The target was a plasmid stabilization protein from Bacillota.

Target sequence: MKMEYEIIFSPRARKDFKKIDRETKTKVKEALKGILAVPPKGDIKKLKGFQGRFRLRVGYWRILYSLDRKIGELIVLEILPRKDAYK

Starting nanobody, numbered sequentially along the chain: EVQLVESGGGTVQPGGSLRLSCEVSGTVINIDTMGWDRQAPGKQRELVATISSSGSITYADSVKGRFAISRDKDKNTVYLEMNNLKPEDTAVYYCDVFYFDLVKGRDYLSWGQGTQVTVSS

Folding the sequences together gives this model.
């Protein structure tokens, strides 16, 4: 199986990724693969006002990313915990 | 220009052993972490083992004591020694790498095409 997209981490996403635990890193890697699946899998929302920007929800975490189909790049922009308070 | 070449998969009986290897080629990269994930049909990809550039190792609980990860210091090659294999170990095993491309100045996450491991009862 040959991937059509390269997965790149922005400087912000690199910092986010390195500070999360290894179990969460695995969940993030699986979720990113899901975006590239056919059909795409995951809790994905397109962000209005920004061409090619999306949010993927993974449990307590959100992954902001951009997708450029012309050059085959998925750029992870941020990996953040959800802001909404629920208990 | 990073290429991952996985090998060593196959079919074995329960209790058997296999050794997987993965060579990462690329003359201008700094590898942060190498590892193995696996995916059984219809299931999510799961961690098997990781090894960092500093030598820090992590295993999934399900394989601890049976699998051993190692790397070749002179090559960008990671190995997974799998002993006492069980039917639940049947999966496609993927090598993955998190690395910095020194030419492009960007961090990448890549994985290989996978190698099939089948443990038939």
């Amino acid at each position: 199986m040959k991937m059509e997209y390269e997965i790149i981490f922005s400087p912000r996403a690199r910092k986010d990724f390195k500070k999360i635990d290894r179990e969460t890193k695995t969940k993030v890697k699986e979720a990113l693969k899901g975006i590239l699946a056919v059909p795409p899998k995951g809790d994905i929302k397109k962000l209005k006002g920004f061409q090619g920007r999306f949010r993927l929800r993974v449990g307590y975490w959100r992954i902001l990313y951009s997708l450029d189909r012309k050059i085959g790049e998925l750029i992870v922009l941020e990996i953040l915990p959800r802001k909404d308070a629920y208990k | 220009e990073v290429q991952l070449v996985e090998s060593g998969g196959g079919t074995v009986q329960p209790g058997g052993s296999l050794r997987l290897s993965c060579e990462v080629s690329g003359t201008v990269i700094n590898i942060d972490t190498m590892g193995w994930d696996r995916q059984a049909p219809g299931k999510q990809r799961e961690l098997v083992a990781t090894i960092s550039s500093s030598g820090s190792i992590t295993y999934a609980d399900s394989v601890k004591g049976r699998f051993a990860i190692s790397r070749d210091k002179d090559k960008n090659t990671v190995y997974l020694e799998m002993n006492n294999l069980k039917p639940e170990d049947t999966a496609v095993y993927y090598c993955d790498v998190f690395y910095f491309d020194l030419v492009k100045g960007r961090d990448y996450l890549s994985w290989g095409q996978g190698t099939q491991v089948t443990v038939s009862s």

All structures and changes in binding described here were computed, not measured.

## Mutant 1: D32S/F100L

In the starting nanobody, the first baseline, CDR1 Asp32 formed a salt bridge with target Lys18, while CDR3 Phe100 made no steady contact. The pair was expected to hurt badly, and no reliable pose emerged. Losing the acid was the likelier cause, since serine cannot balance lysine's charge.

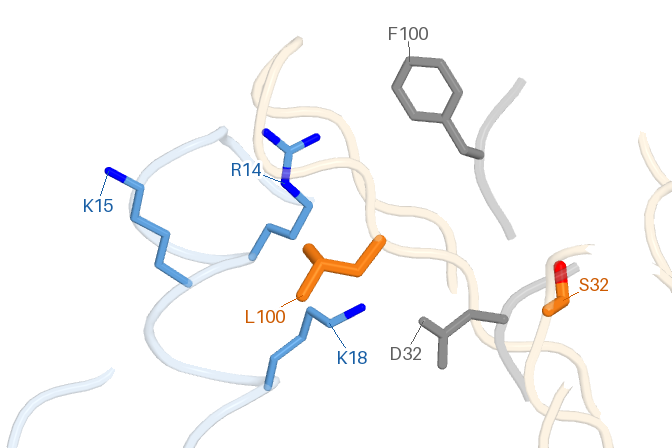
D32S/F100L near target Arg14, Lys15 and Lys18, with old side chains gray, new ones orange and target residues blue. Only one of the repeated predictions is pictured each time, with dashes for its possible hydrogen bonds; the text goes by what most predictions agree on, which may be fewer bonds.

## Mutant 2: D32G/T58I

Asp32 was replaced again, along with CDR2 Thr58, which hydrogen-bonded to and lay against target Arg22. These edits, too, were expected to hurt greatly. The binder could not be placed with confidence, perhaps because neither glycine nor isoleucine offered a polar side chain to the target's basic residues.

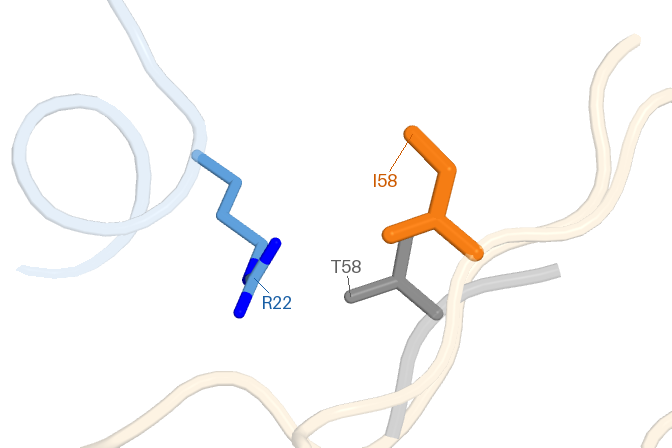
T58I beside target Arg22.

## Mutant 3: S56D/L109V

CDR2 Ser56 only grazed target Arg22. CDR3 Leu109 paired its backbone with target Ile7 and rested on Phe9 and Lys29. Predicted binding suffered heavily, and the pose was uncertain. Valine may have been too short to cover that patch, though the added acid could also have contributed.

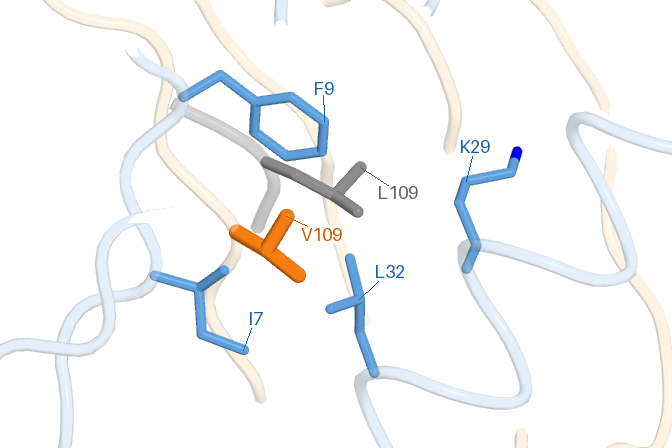
L109V among target Ile7, Phe9, Lys29 and Leu32.

## Mutant 4: F100Y/D107G

Phe100 had no lasting partner, but CDR3 Asp107 made a backbone hydrogen bond to target Phe9 and both packed and ion-paired with Arg14. The mutant was expected to hurt. The binder adopted a different pose, with Gly107 bonding to target Ile7 and Tyr100 still unengaged. A flexible glycine may have let the strand pairing slip.

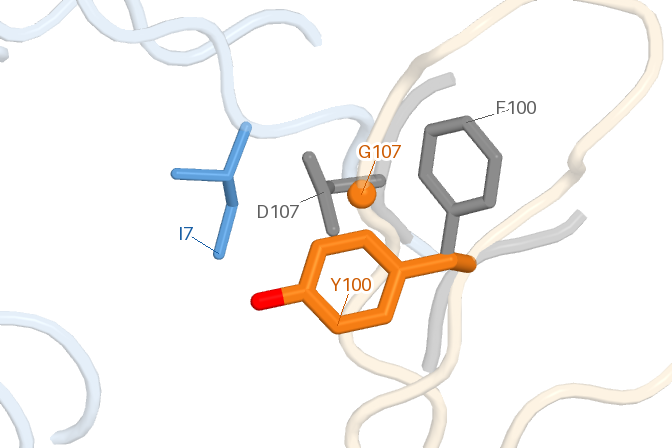
D107G/F100Y with target Ile7.

## Mutant 5: D32F/T50S

The Asp32 bridge to target Lys18 was removed alongside CDR2 Thr50, which had no regular contact. This combination was also expected to hurt. Phe32 found no stable partner and Ser50 merely brushed target Lys29, apparently a poor exchange for a charge pair.

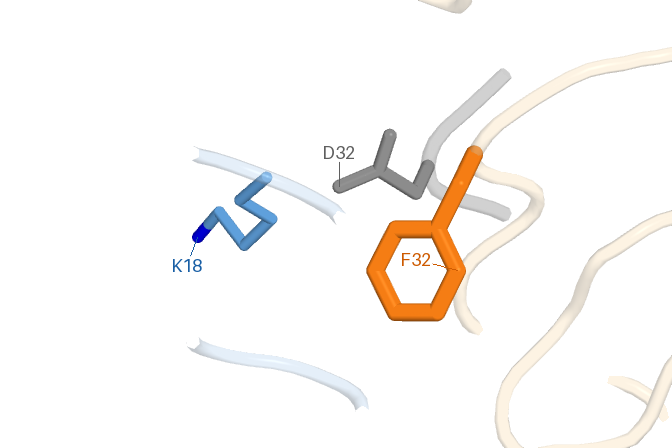
D32F near target Lys18.

## Mutant 6: D32M/F100W

Methionine replaced Asp32, the partner of target Lys18, and tryptophan replaced the unengaged Phe100. A large loss was predicted, with no dependable pose. Hydrophobic bulk seemed no substitute for an acid beside the lysine.

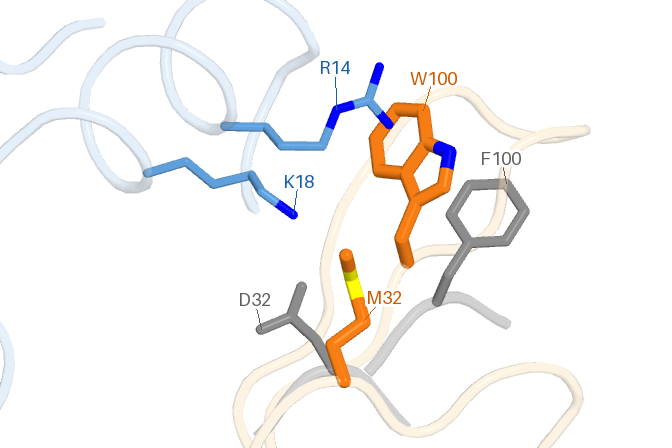
D32M/F100W near target Arg14 and Lys18.

## Mutant 7: Y108A/L109E

CDR3 Tyr108 lay on target Glu6 and Ile8, while its neighbor Leu109 engaged Ile7, Phe9 and Lys29. Changing both was expected to hurt severely. The model settled on no clear arrangement, plausibly because alanine uncovered Ile8 and glutamate brought charge against Phe9.

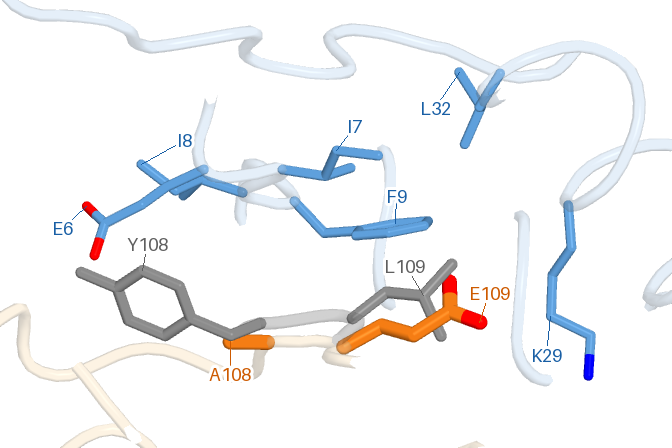
Y108A/L109E along target Glu6, Ile7, Ile8 and Phe9.

## Mutant 8: F100W/Y108W

Tryptophan replaced both the unpartnered Phe100 and Tyr108, which covered target Glu6 and Ile8. The expected harm was large, and the placement unreliable. Aromatic character alone was apparently insufficient, although either larger ring could have been the problem.

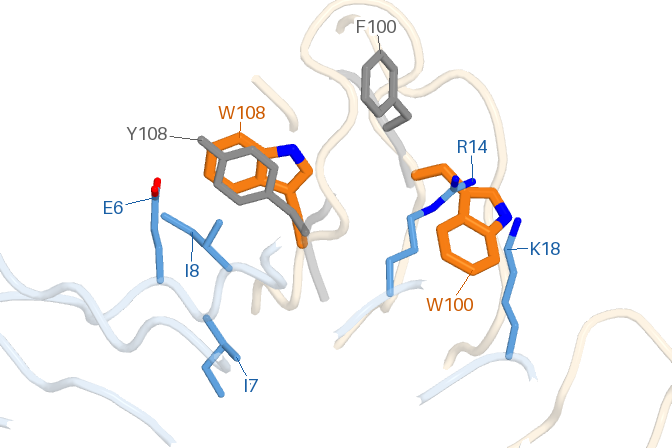
F100W/Y108W with target Glu6, Ile8, Arg14 and Lys18.

## Mutant 9: D32N/Y108N

Asparagine went in for Asp32, opposite target Lys18, and for Tyr108, over Glu6 and Ile8. Again the edits were expected to hurt a great deal, leaving no trustworthy pose. Asparagine mimics aspartate's shape without its charge and lacks tyrosine's broad face, so either loss could have mattered.

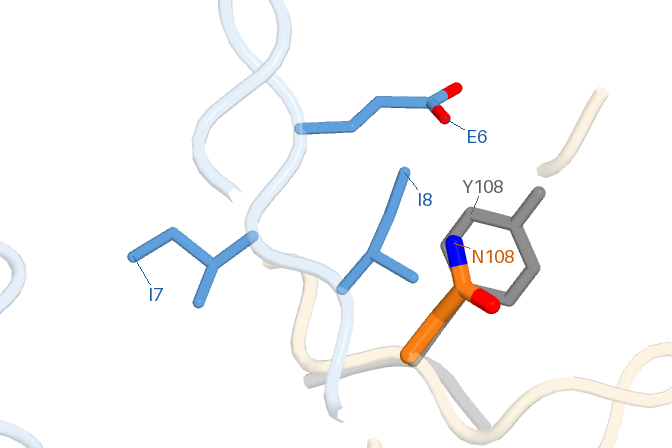
Y108N beside target Glu6, Ile7 and Ile8.

## Mutant 10: T58D/K104R

Thr58 hydrogen-bonded to target Arg22, and CDR3 Lys104 made only glancing contact with target Glu6. Together the edits were expected to help, and they were carried into a new baseline. Asp58 kept the packing against Arg22 and formed a salt bridge with it, while Arg104 bridged to Glu6. Better charge pairing probably explained the gain, though neither edit was tested alone.

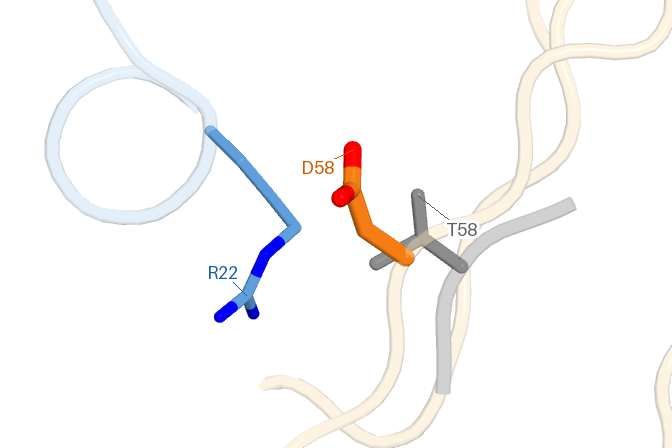
T58D beside target Arg22.

## Mutant 11: R104Y/L109V

Arg104 now paired with target Glu6, and Leu109 lay against Ile7, Phe9 and Lys29. Replacing them was expected to hurt sharply. No credible pose was found. Tyrosine gave up the positive charge, and valine may again have underfilled the patch.

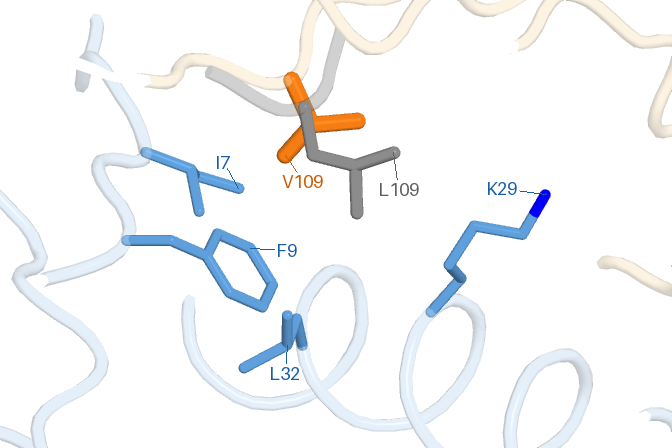
L109V facing target Ile7, Phe9, Lys29 and Leu32.

## Mutant 12: D32V/Y108R

Asp32 still held target Lys18, and Tyr108 covered Glu6 and Ile8. Modelled binding fell steeply, with the pose unresolved. Arginine might in principle have paired with Glu6, but any such benefit apparently failed to offset losing the ring and the acid.

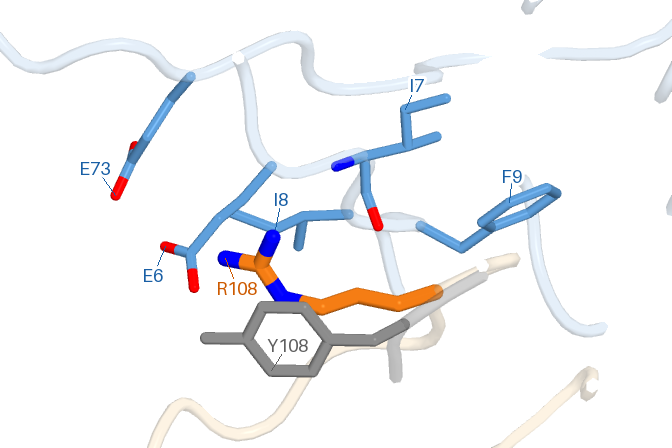
Y108R near target Glu6, Ile8 and Glu73.

## Mutant 13: D96A/L109I

Both residues met target Lys29: CDR3 Asp96 through a salt bridge, and Leu109 through packing that extended to Ile7 and Phe9. This pair was expected to hurt considerably and gave no convincing pose. Removing the lysine's countercharge looked more drastic than exchanging leucine for its isomer.

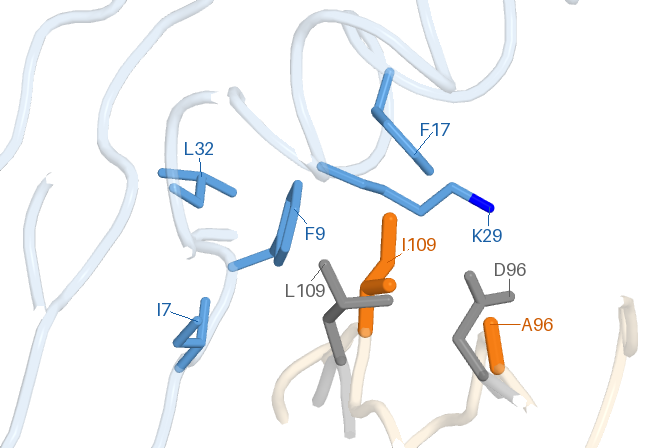
D96A/L109I around target Ile7, Phe9, Phe17 and Lys29.

## Mutant 14: D107Y/L109I

The same Leu109 edit was combined with replacement of Asp107, which engaged target Arg14 and the Phe9 backbone. It was expected to hurt. Ile109 retained leucine's contacts, and Tyr107 kept the backbone bond and Arg14 packing but lost the salt bridge, the most visible explanation. Isoleucine's intact contacts also pointed to D96A as the greater problem in the previous mutant.

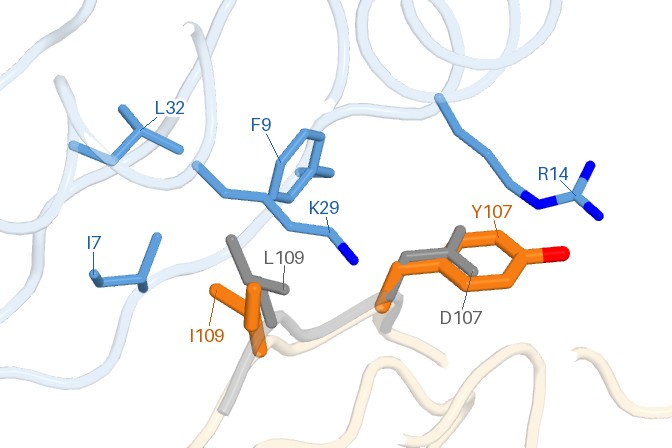
D107Y/L109I with target Ile7, Phe9, Arg14 and Lys29.

## Mutant 15: N30R/L109Y

CDR1 Asn30 had no consistent contact, whereas Leu109 sat on target Ile7, Phe9 and Lys29. The edits were expected to help, and both joined the baseline. Arg30 remained unengaged, and Tyr109 kept leucine's partners and backbone bond.

The differences lay elsewhere. Binder Asp32 gained a salt bridge and Thr33 a hydrogen bond to target Arg14, while framework Asp37 bridged to target Lys29. Packing was lost between binder Arg45 and target Lys33, binder Asp58 and target Arg22, and binder Asp107 and target Arg14. The larger ring may have reseated the binder favorably, but its effect could not be separated from Arg30's.

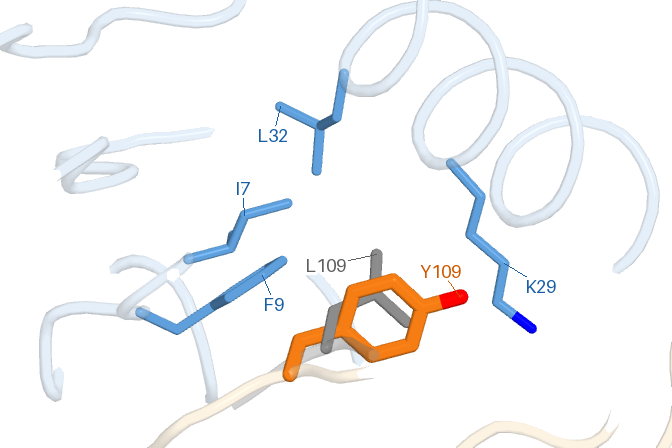
L109Y among target Ile7, Phe9, Lys29 and Leu32.

## Mutant 16: Y108F/Y109H

Tyr108 covered target Glu6 and Ile8, and Tyr109 covered Ile7, Phe9 and Lys29. Although both replacements were aromatic, they were expected to hurt markedly, and the pose became uncertain. The smaller, more polar histidine may have suited the patch poorly, or Tyr108's hydroxyl may have mattered.

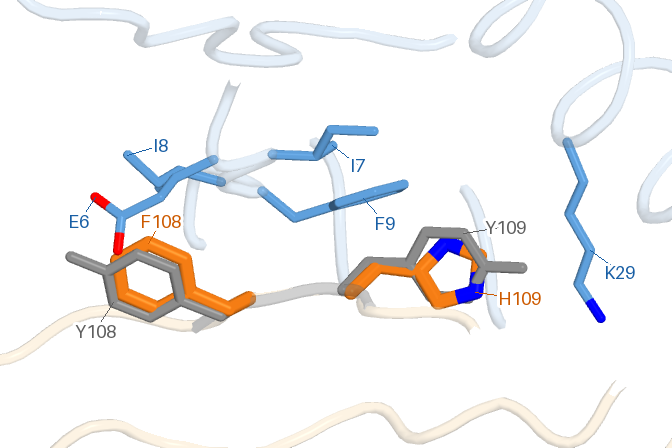
Y108F/Y109H along target Glu6, Ile7, Ile8, Phe9 and Lys29.

## Mutant 17: F98P/D107F

CDR3 Phe98 nestled against target Phe9, Arg14 and Phe17, while Asp107 now made only its backbone bond to Phe9. The predicted damage was large. Pro98 lost steady contact, although Phe107 kept the backbone bond and leaned on Phe9 and Arg14. Binder Asp32 lost its bridges to target Arg14 and Lys18, Thr33 lost its hydrogen bond, and Arg30 came near the like-charged Arg14. Losing the ring at 98 may have unsettled the neighboring CDR1 contacts.

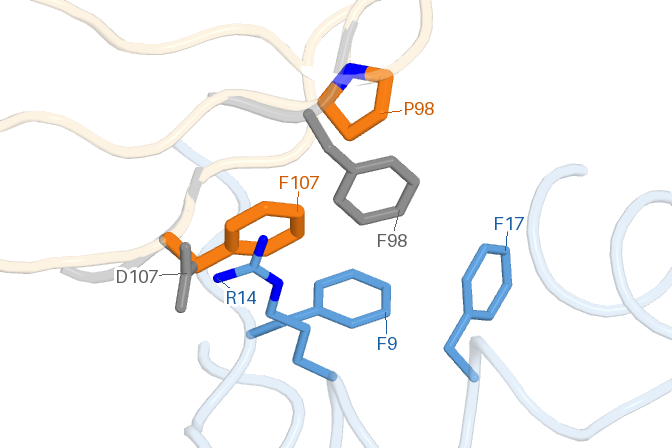
F98P/D107F with target Phe9, Arg14 and Phe17.

## Mutant 18: D96E/D107Y

Asp96 ion-paired with target Lys29, and Asp107 bonded to the target Phe9 backbone. The mutant was expected to hurt substantially. Yet Glu96 kept the bridge and added packing on Lys29, while Tyr107 kept the backbone bond and lay against Arg14. These contacts did not explain the loss.

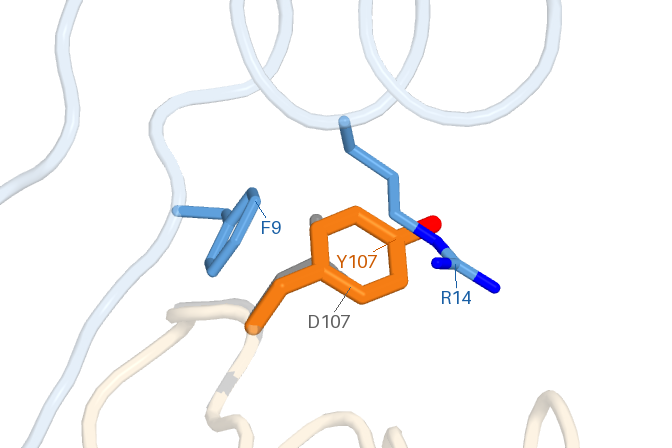
D107Y beside target Phe9 and Arg14.

## What the predictions favored

The best design was mutant 15, carrying N30R/T58D/K104R/L109Y. It had a confidently modelled interface and was expected to bind far better than the start.

Final sequence: EVQLVESGGGTVQPGGSLRLSCEVSGTVIRIDTMGWDRQAPGKQRELVATISSSGSIDYADSVKGRFAISRDKDKNTVYLEMNNLKPEDTAVYYCDVFYFDLVRGRDYYSWGQGTQVTVSS

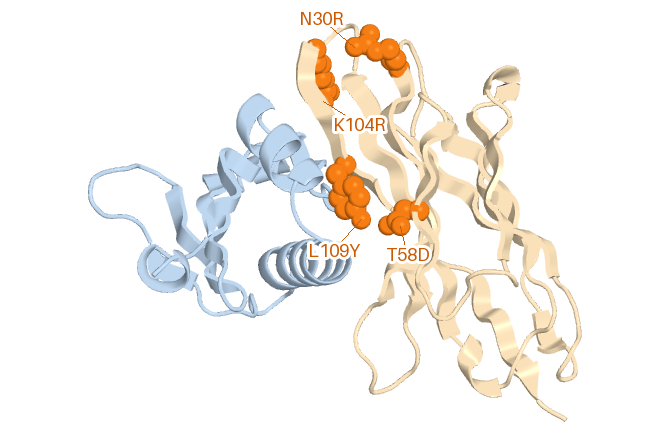
The final complex, with the target pale blue, the binder pale orange and side chains differing from the start as orange spheres.

The predictions favored a CDR3 paired along the target's strand, with the backbones of binder residues 107 and 109 bonded to Phe9 and Ile7. Large side chains covered the nearby surface: binder Phe98 on target Phe9 and Phe17, Tyr108 on Glu6 and Ile8, Tyr109 on Ile7, Phe9 and Lys29, and framework Trp111 on Ile7 and Lys33.

Around that core, they favored complementary charges. Binder Asp32 faced target Arg14 and Lys18, Asp58 faced Arg22, and Asp37 and Asp96 faced Lys29. Binder Arg104 and Arg106 met target Glu6 and Glu73.

They disfavored mutants that removed the acid at binder position 32, replaced Asp96, Phe98, Asp107 or Tyr108, or put valine, glutamate or histidine at 109. Because every edit came paired with another, these preferences for individual positions remained inferences.